Interviewer: The target is a single-stranded DNA-binding protein from Ignavibacteriota, possibly just one domain of it.

Target sequence: MSRTLNKVMLIGNVGKEPELKETPGGVPVTSFRMATSESWKDKDGYLKEHTDWHTVVAWRGLAKVIDKLVTKGTRIYIEGRLQTRNYEDSDGNRRQVVEILADNMLILDDRKNGKSRDDDEEDYDYDFNSDFSSKSKEIDDDFDSRFND

Starting minibinder, 94 residues: MSREERKEKFLEFFEWLLEFVERAYGSPKGFAGNFIRELKKLIEAVREGKEDPEDAMYRFLWDFKRPYPDDPEAQQLYKDASRVFVKFLKKLNQ

This is the structural model for those sequences.
């Protein structure tokens, strides 16, 4: 029975590179932090920015994929749920952490050379946009026709 | 949605993507040929129950992107395939 909703969807940038670990039972797990940012102008016209950091945890196959594909700065889509974990530290103090348990992940950039042309080209033509734009529209149209019933 | 029902929806997406790329790119050579061959392997592995379909697709996209970091047409196919996969995932989870 589920009478609630617990859903998180984030797009942001990965902090430090994830580390793959295993439980004592051999189950793969990884965690990493990702940043999301919000910008606005205040009354005086100054640009303000606030960044939130989120701890993302992934298990099993997704953990292995993240370990293989995700590096510092990667732009990533994460879908999952909030999970509160309580534990007692070595000093006997009770602690609470909130983590995002990832269900799905997709890498959204190609910054292997340290620069994403897609993110930076609001004022530029992407180098090959005109050459490939018809196939990009064709695939989107074909997908919509096939899967939007 | 049952596990088998979910698998069949992923297979429907993978088979559609294969058919599209075969039609739009046409060539058994280069990055398009590699895309087609590896997607066929993914489809077979998922049908046989050897891989979770979502994990398989993440690995497939990674393996496809790596050999062609400076090929703009290959990178555009990667972006397009990733984009339609995200659309599919959103629809599937509704």
């Amino acid at each position: 029975m589920s009478r609630t909703l617990n859903k998180v969807m984030l797009i942001g940038n990965v902090g430090k590179e994830p580390e793959l670990k295993e439980t004592p039972g051999g189950v793969p797990v990884t965690s990493f932090r990702m940043a999301t940012s919000e910008s606005w102008k205040d009354k005086d016209g100054y640009l303000k920015e606030h960044t939130d950091w989120h701890t993302v945890v992934a298990w099993r196959g997704l953990a292995k994929v993240i370990d293989k594909l995700v590096t510092k700065g990667t732009r990533i889509y994460i879908e999952g749920r909030l999970q509160t974990r309580n534990y007692e530290d070595s000093d006997g103090n009770r602690r609470q952490v909130v983590e995002i348990l990832a269900d799905n992940m997709l890498i959204l950039d190609d910054r292997k050379n340290g620069k994403s042309r897609d993110d930076d080209e609001e004022d530029y033509d992407y180098d090959f946009n005109s050459d490939f734009s018809s196939k990009s529209k064709e695939i989107d149209d074909d997908f919509d026709s096939r899967f939007n019933d | 949605m049952s596990r088998e029902e979910r698998k069949e929806k992923f297979l429907e997406f993978f088979e559609w993507l294969l058919e599209f790329v075969e039609r739009a790119y046409g060539s058994p050579k280069g990055f398009a040929g590699n895309f087609i061959r590896e997607l066929k392997k993914l489809i077979e592995a998922v049908r046989e129950g050897k891989e979770d379909p979502e994990d398989a697709m993440y690995r497939f996209l990674w393996d496809f992107k790596r050999p062609y970091p400076d090929d703009p047409e290959a990178q555009q196919l990667y972006k397009d395939a990733s984009r339609v996969f995200v659309k599919f995932l959103k629809k599937l989870n509704q």

Where does the binder sit?

Designer: Its helices 1 and 4 hold an acidic helix near the target's C-terminus, covering target I139, F143 and F147. Binder helix 3 leans against the target's folded core. Every structure and outcome here is computed, not measured.

Interviewer: Each trial mutates the incumbent, the best binder so far. Is there any binding benefit from F20L?

Designer: None, it's a predicted liability. Binder F20, in helix 1, lies against target E138, I139 and D142. With leucine there is no reliable pose, so I can only infer that the smaller side chain covers this patch less well than a flat ring.

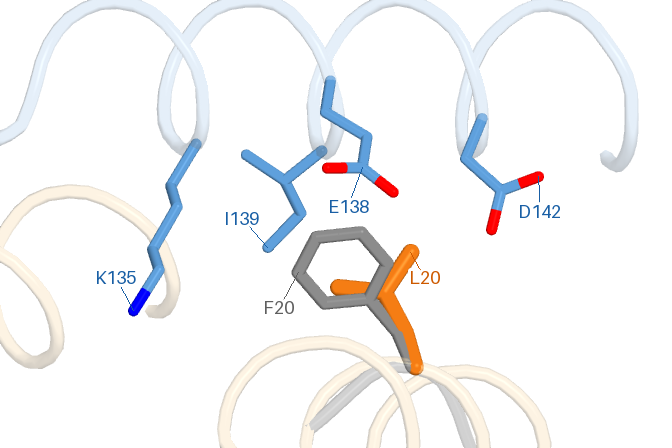
F20L overlaid on the earlier pose, with the old side chain gray, the new one orange, and target K135, E138, I139 and D142 blue. Only one of the repeated predictions is pictured each time, with dashes for its possible hydrogen bonds; the text goes by what most predictions agree on, which may be fewer bonds.

Interviewer: Is R6E/N93D better, worse or the same as the incumbent for binding?

Designer: About the same, as modelled, so it isn't kept. Binder position 6, in helix 1, has no lasting contact either way. In helix 4, N93D loses a hydrogen bond to target E79 and the pose shifts, suggesting that bond is dispensable.

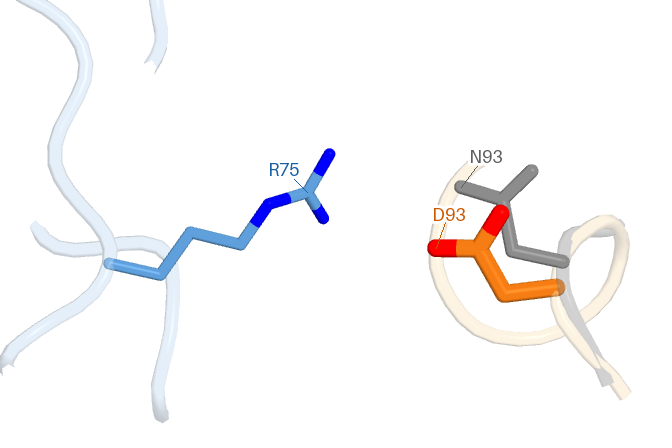
N93D with target R75, the old binder overlaid on the new pose.

Interviewer: Is E12R likely to strengthen binding?

Designer: No, it's predicted to be neutral. Binder E12, in helix 1, forms a salt bridge with target R146. In a different pose, arginine hydrogen-bonds to that residue's backbone instead and still rests on target F147, which may make up for the lost charge pair.

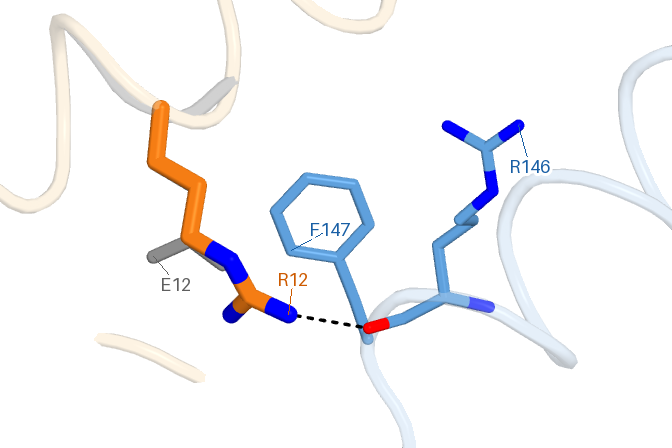
E12R with target R146 and F147, the old binder overlaid on the new pose.

Interviewer: Give a verdict on R66M/Y78E: tighter, looser or the same binding?

Designer: Much the same, by prediction. Binder R66 in helix 3 only grazes target K112, as binder Y78 in helix 4 does target I107. The pose shifts and neither replacement holds a contact, but there seems little to lose.

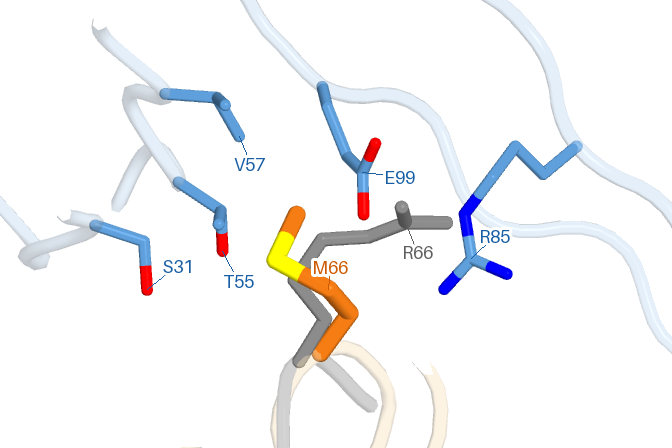
R66M with target S31, T55, V57, R85 and E99, the old binder overlaid on the new pose.

Interviewer: Does D55R reduce the binder's affinity?

Designer: No, computed affinity stays about level. Binder D55, in helix 3, sits against target G61, while the arginine meets target L69 in a different pose. Such easy rearrangement suggests that helix 3 is not firmly seated.

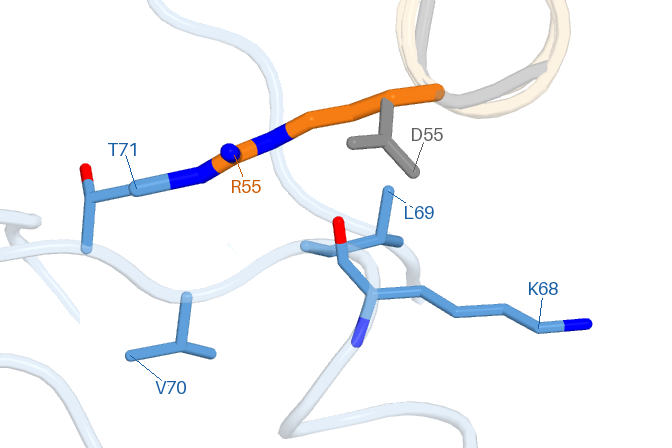
D55R with target K68, L69, V70 and T71, the old binder overlaid on the new pose.

Interviewer: For F13K, in which direction does binding move, if any?

Designer: Sharply downward in the prediction. Binder F13, in helix 1, nestles against target F143 and F147, and the lysine variant cannot be placed with confidence. Putting a charge among those rings probably disrupts a hydrophobic cluster.

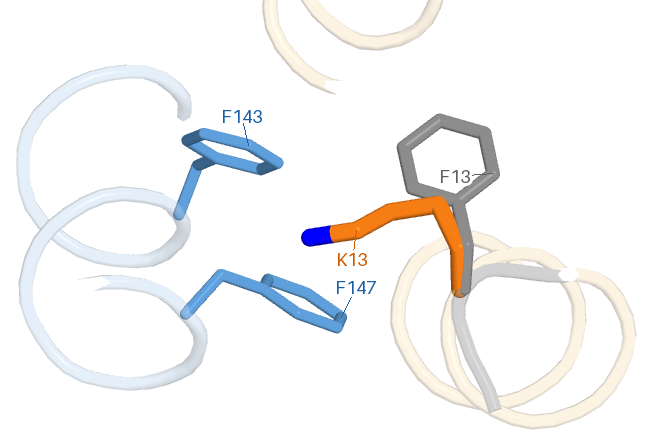
F13K overlaid on the earlier pose, with target F143 and F147.

Interviewer: Any binding benefit from P69W?

Designer: No predicted benefit, and no harm. Binder P69 is in a loop with no stable target contact. The pose shifts, but tryptophan finds no partner either, which may be why its large surface adds nothing.

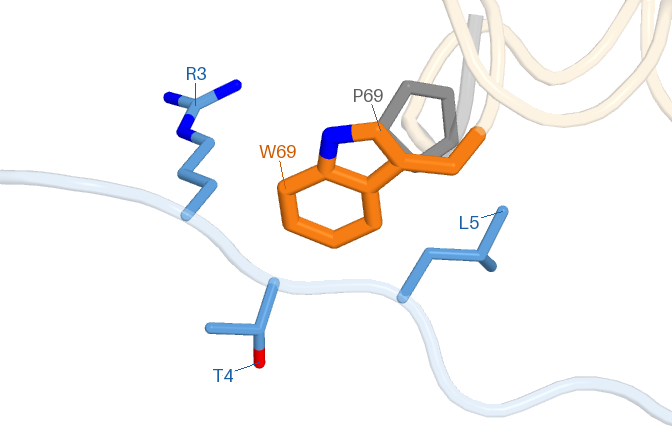
P69W with target R3, T4 and L5, the old binder overlaid on the new pose.

Interviewer: Does E12T/S82I bind better than the incumbent, worse or the same?

Designer: About the same in the model, so the starting design stays. Binder T12 gives up the salt bridge to target R146 but keeps touching target F147 in a shifted pose. Binder position 82, in helix 4, makes no consistent contact before or after. Again, that salt bridge looks optional.

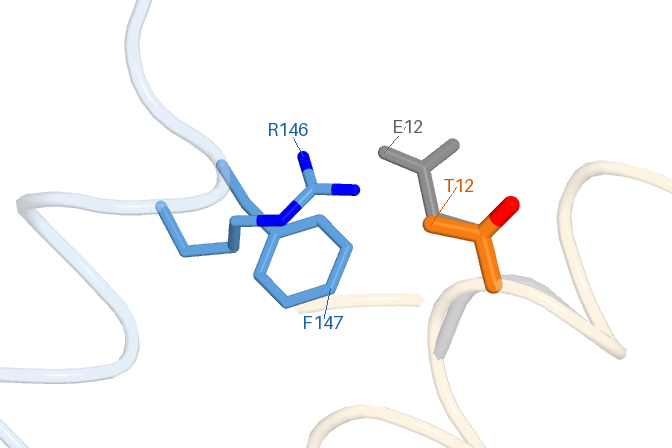
E12T with target R146 and F147, the old binder overlaid on the new pose.

Interviewer: Is Y58N likely to strengthen binding?

Designer: Yes, the predicted gain is large, and this becomes the incumbent. Binder Y58, in helix 3, lies against target L62, N104 and M105, hydrogen-bonding to the backbone of M105. With asparagine the pose shifts. Binder N58 fits against target T23 and V27 and hydrogen-bonds to target T23 and the backbone of target G25.

Elsewhere, binder D55 gains a salt bridge to target R60, binder R59 meets target W59, and binder N34 meets target Y87. Binder W16 loses its hydrogen bond to target D142, and binder E73 and Q76 leave target F132. A short amide suits close hydrogen bonding, and it plausibly lets helix 3 settle on a better patch of the core.

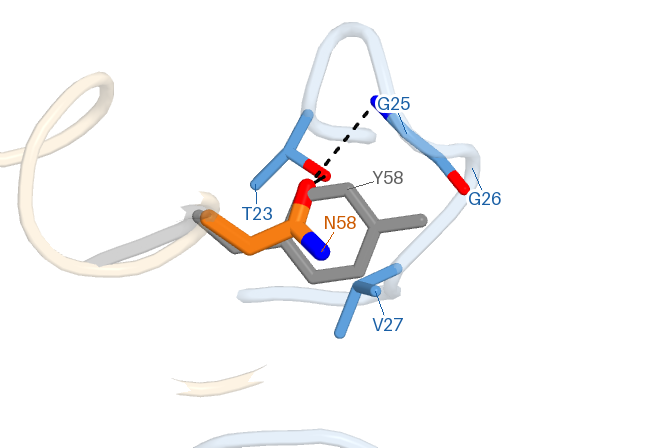
Y58N with target T23, G25, G26 and V27, the old binder overlaid on the new pose.

Interviewer: What's the verdict on adding D71S/F85N: tighter, looser or the same?

Designer: Far looser, as computed. Binder D71, in a loop, brushes target S90, and binder F85, in helix 4, brushes target G25. Both contacts vanish, binder N58 loses its bond to target G25, and binder L61 leaves target P24. Removing the phenylalanine may unsettle the binder's own packing, but the two mutations can't be separated.

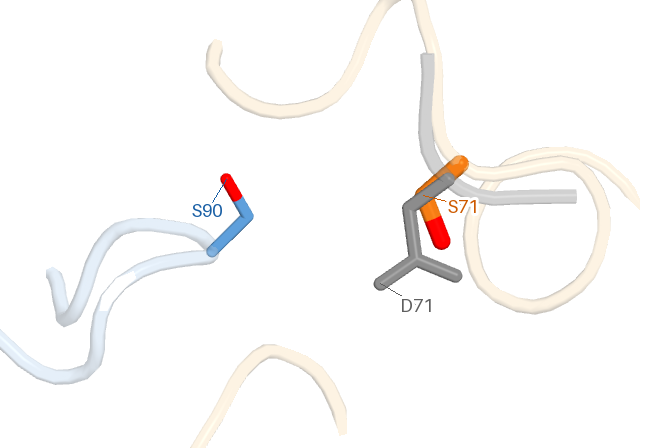
D71S with target S90.

Interviewer: Does E38L/S82H reduce affinity?

Designer: Yes, predicted affinity falls steeply. In helix 2, E38L loses a faint contact with target N86. Binder S82 now sits against target P24 and F128, whereas histidine only skims target Y46 and L47 in a shifted pose. Helix 3 also loses contacts with target K21, V27 and W59. Histidine may be too bulky here, though either mutation could be responsible.

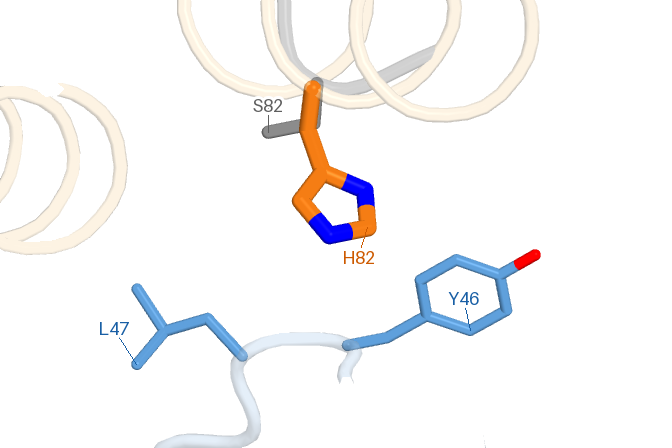
S82H with target Y46 and L47, the old binder overlaid on the new pose.

Interviewer: Which way, if any, does R23E move binding?

Designer: Neither way, by prediction. Binder R23, in helix 1, pairs with target D142, and glutamate loses that salt bridge, while binder N34 picks up target E88. The bridge may be worth little, or the new contact may offset it.

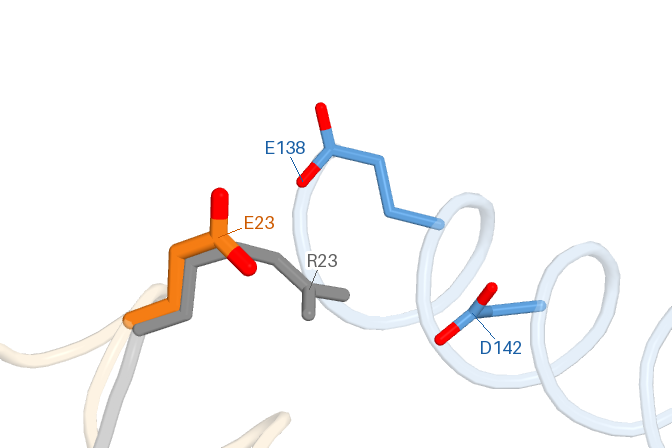
R23E with target E138 and D142.

Interviewer: Any binding benefit from W62Y/P67D?

Designer: Yes, a predicted benefit, and both helix 3 mutations join Y58N in the incumbent. Binder Y62 keeps the tryptophan's contacts with target V29 and W59 but lets go of target K21. Binder D67 rests on target Y87, as the proline does, and adds a salt bridge to target R85. Binder Y68 also gains contact with target E88. The new charge pair is a plausible cause, but neither mutation is tested alone.

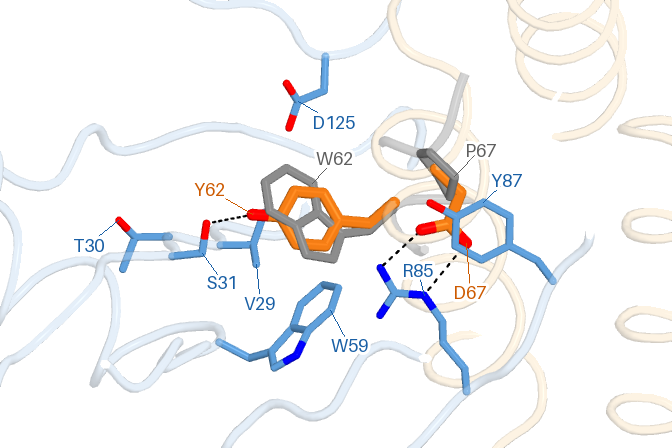
W62Y/P67D with target V29, W59, R85, Y87 and nearby residues.

Interviewer: Is R47E/D63N better, worse or the same for binding?

Designer: The same, near enough, in the model. Binder position 47, in helix 2, has no regular contact in either form. In helix 3, D63N trades a salt bridge with target R85 for a hydrogen bond and removes a negative charge near target E99. Those effects may cancel.

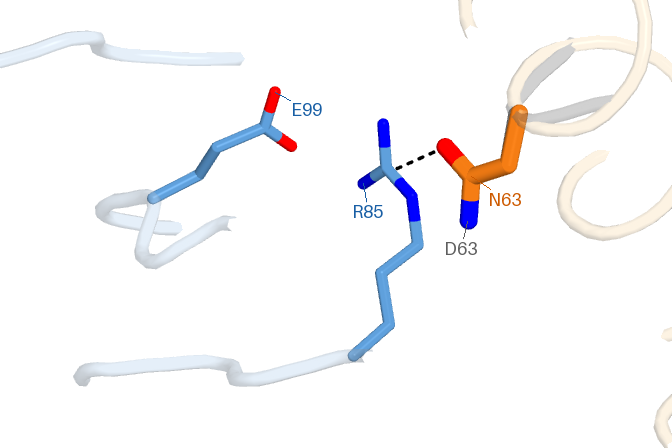
D63N with target R85 and E99.

Interviewer: Is F20W likely to strengthen binding?

Designer: No, it's expected to be neutral. Tryptophan keeps the contacts with target E138, I139 and D142 and reaches target K135. Binder W16 regains its bond to target D142, and binder K91 meets target F143, yet these additions bring no clear gain. Alongside the earlier leucine result, this suggests that an aromatic ring matters and phenylalanine is enough.

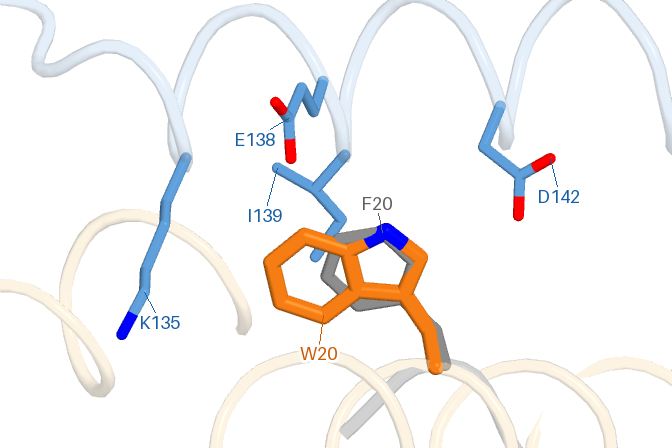
F20W with target K135, E138, I139 and D142.

Interviewer: And the verdict on D63N alone: tighter, looser or the same?

Designer: About the same, as computed. Asparagine again stays against target R85, with a hydrogen bond replacing the salt bridge. Binder position 63 apparently doesn't need a charge.

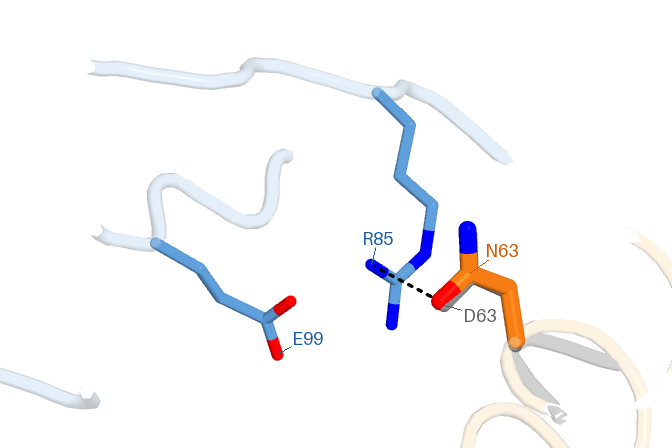
D63N alone, with target R85 and E99.

Interviewer: Does D63S/L89Y reduce affinity?

Designer: Yes, it lowers predicted affinity. Binder S63 also swaps the salt bridge with target R85 for a hydrogen bond, while L89Y, in helix 4, loses a light touch on target G25. Binder N58 loses its hydrogen bonds to target T23 and G25, and binder R59 nears the like charge of target R81. New contacts from binder E54 to target R60 and binder N58 to target W59 don't seem to compensate. Dislodging binder N58 may explain the drop, but either mutation could cause it.

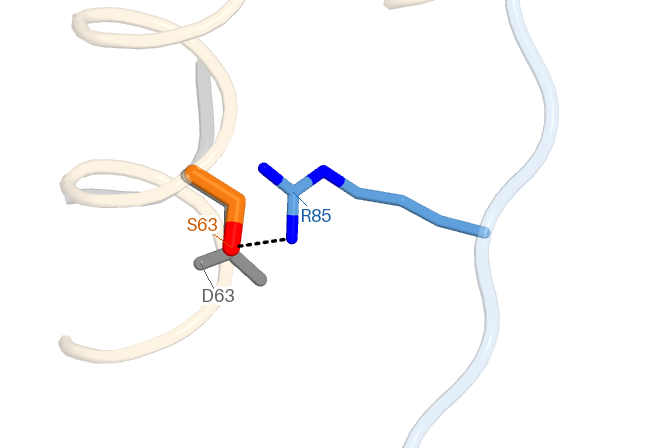
D63S with target R85.

Interviewer: Which design is best overall?

Designer: Y58N/W62Y/P67D, which has a confidently modelled interface and is predicted to bind far better than the start.

Final sequence: MSREERKEKFLEFFEWLLEFVERAYGSPKGFAGNFIRELKKLIEAVREGKEDPEDAMNRFLYDFKRDYPDDPEAQQLYKDASRVFVKFLKKLNQ

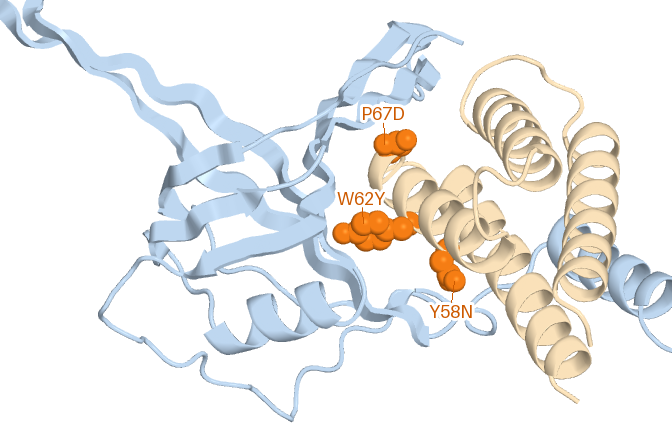
The whole final complex, with the target pale blue, the binder pale orange, and the Y58N/W62Y/P67D side chains as orange spheres.

Interviewer: What does this target want from a binder?

Designer: The predictions favor a hydrophobic cradle for target I139, F143 and F147, built from binder F13, W16, F20, V84 and F88. Of these, only positions 13 and 20 are probed, and both fare best with aromatic rings. The flanking salt bridges from binder E12 and R23 appear replaceable.

On the target's core, they favor asparagine at binder position 58, hydrogen-bonding to target T23 and G25. They also favor, as a pair, tyrosine at binder position 62 against target V29 and W59 and aspartate at binder position 67 facing target R85. Binder position 63 accepts aspartate or asparagine.

They argue against lysine at binder position 13 and leucine at 20. They also disfavor D71S/F85N, E38L/S82H and D63S/L89Y, each of which strips contacts from binder N58 without mutating it, so the seating of that asparagine looks worth protecting.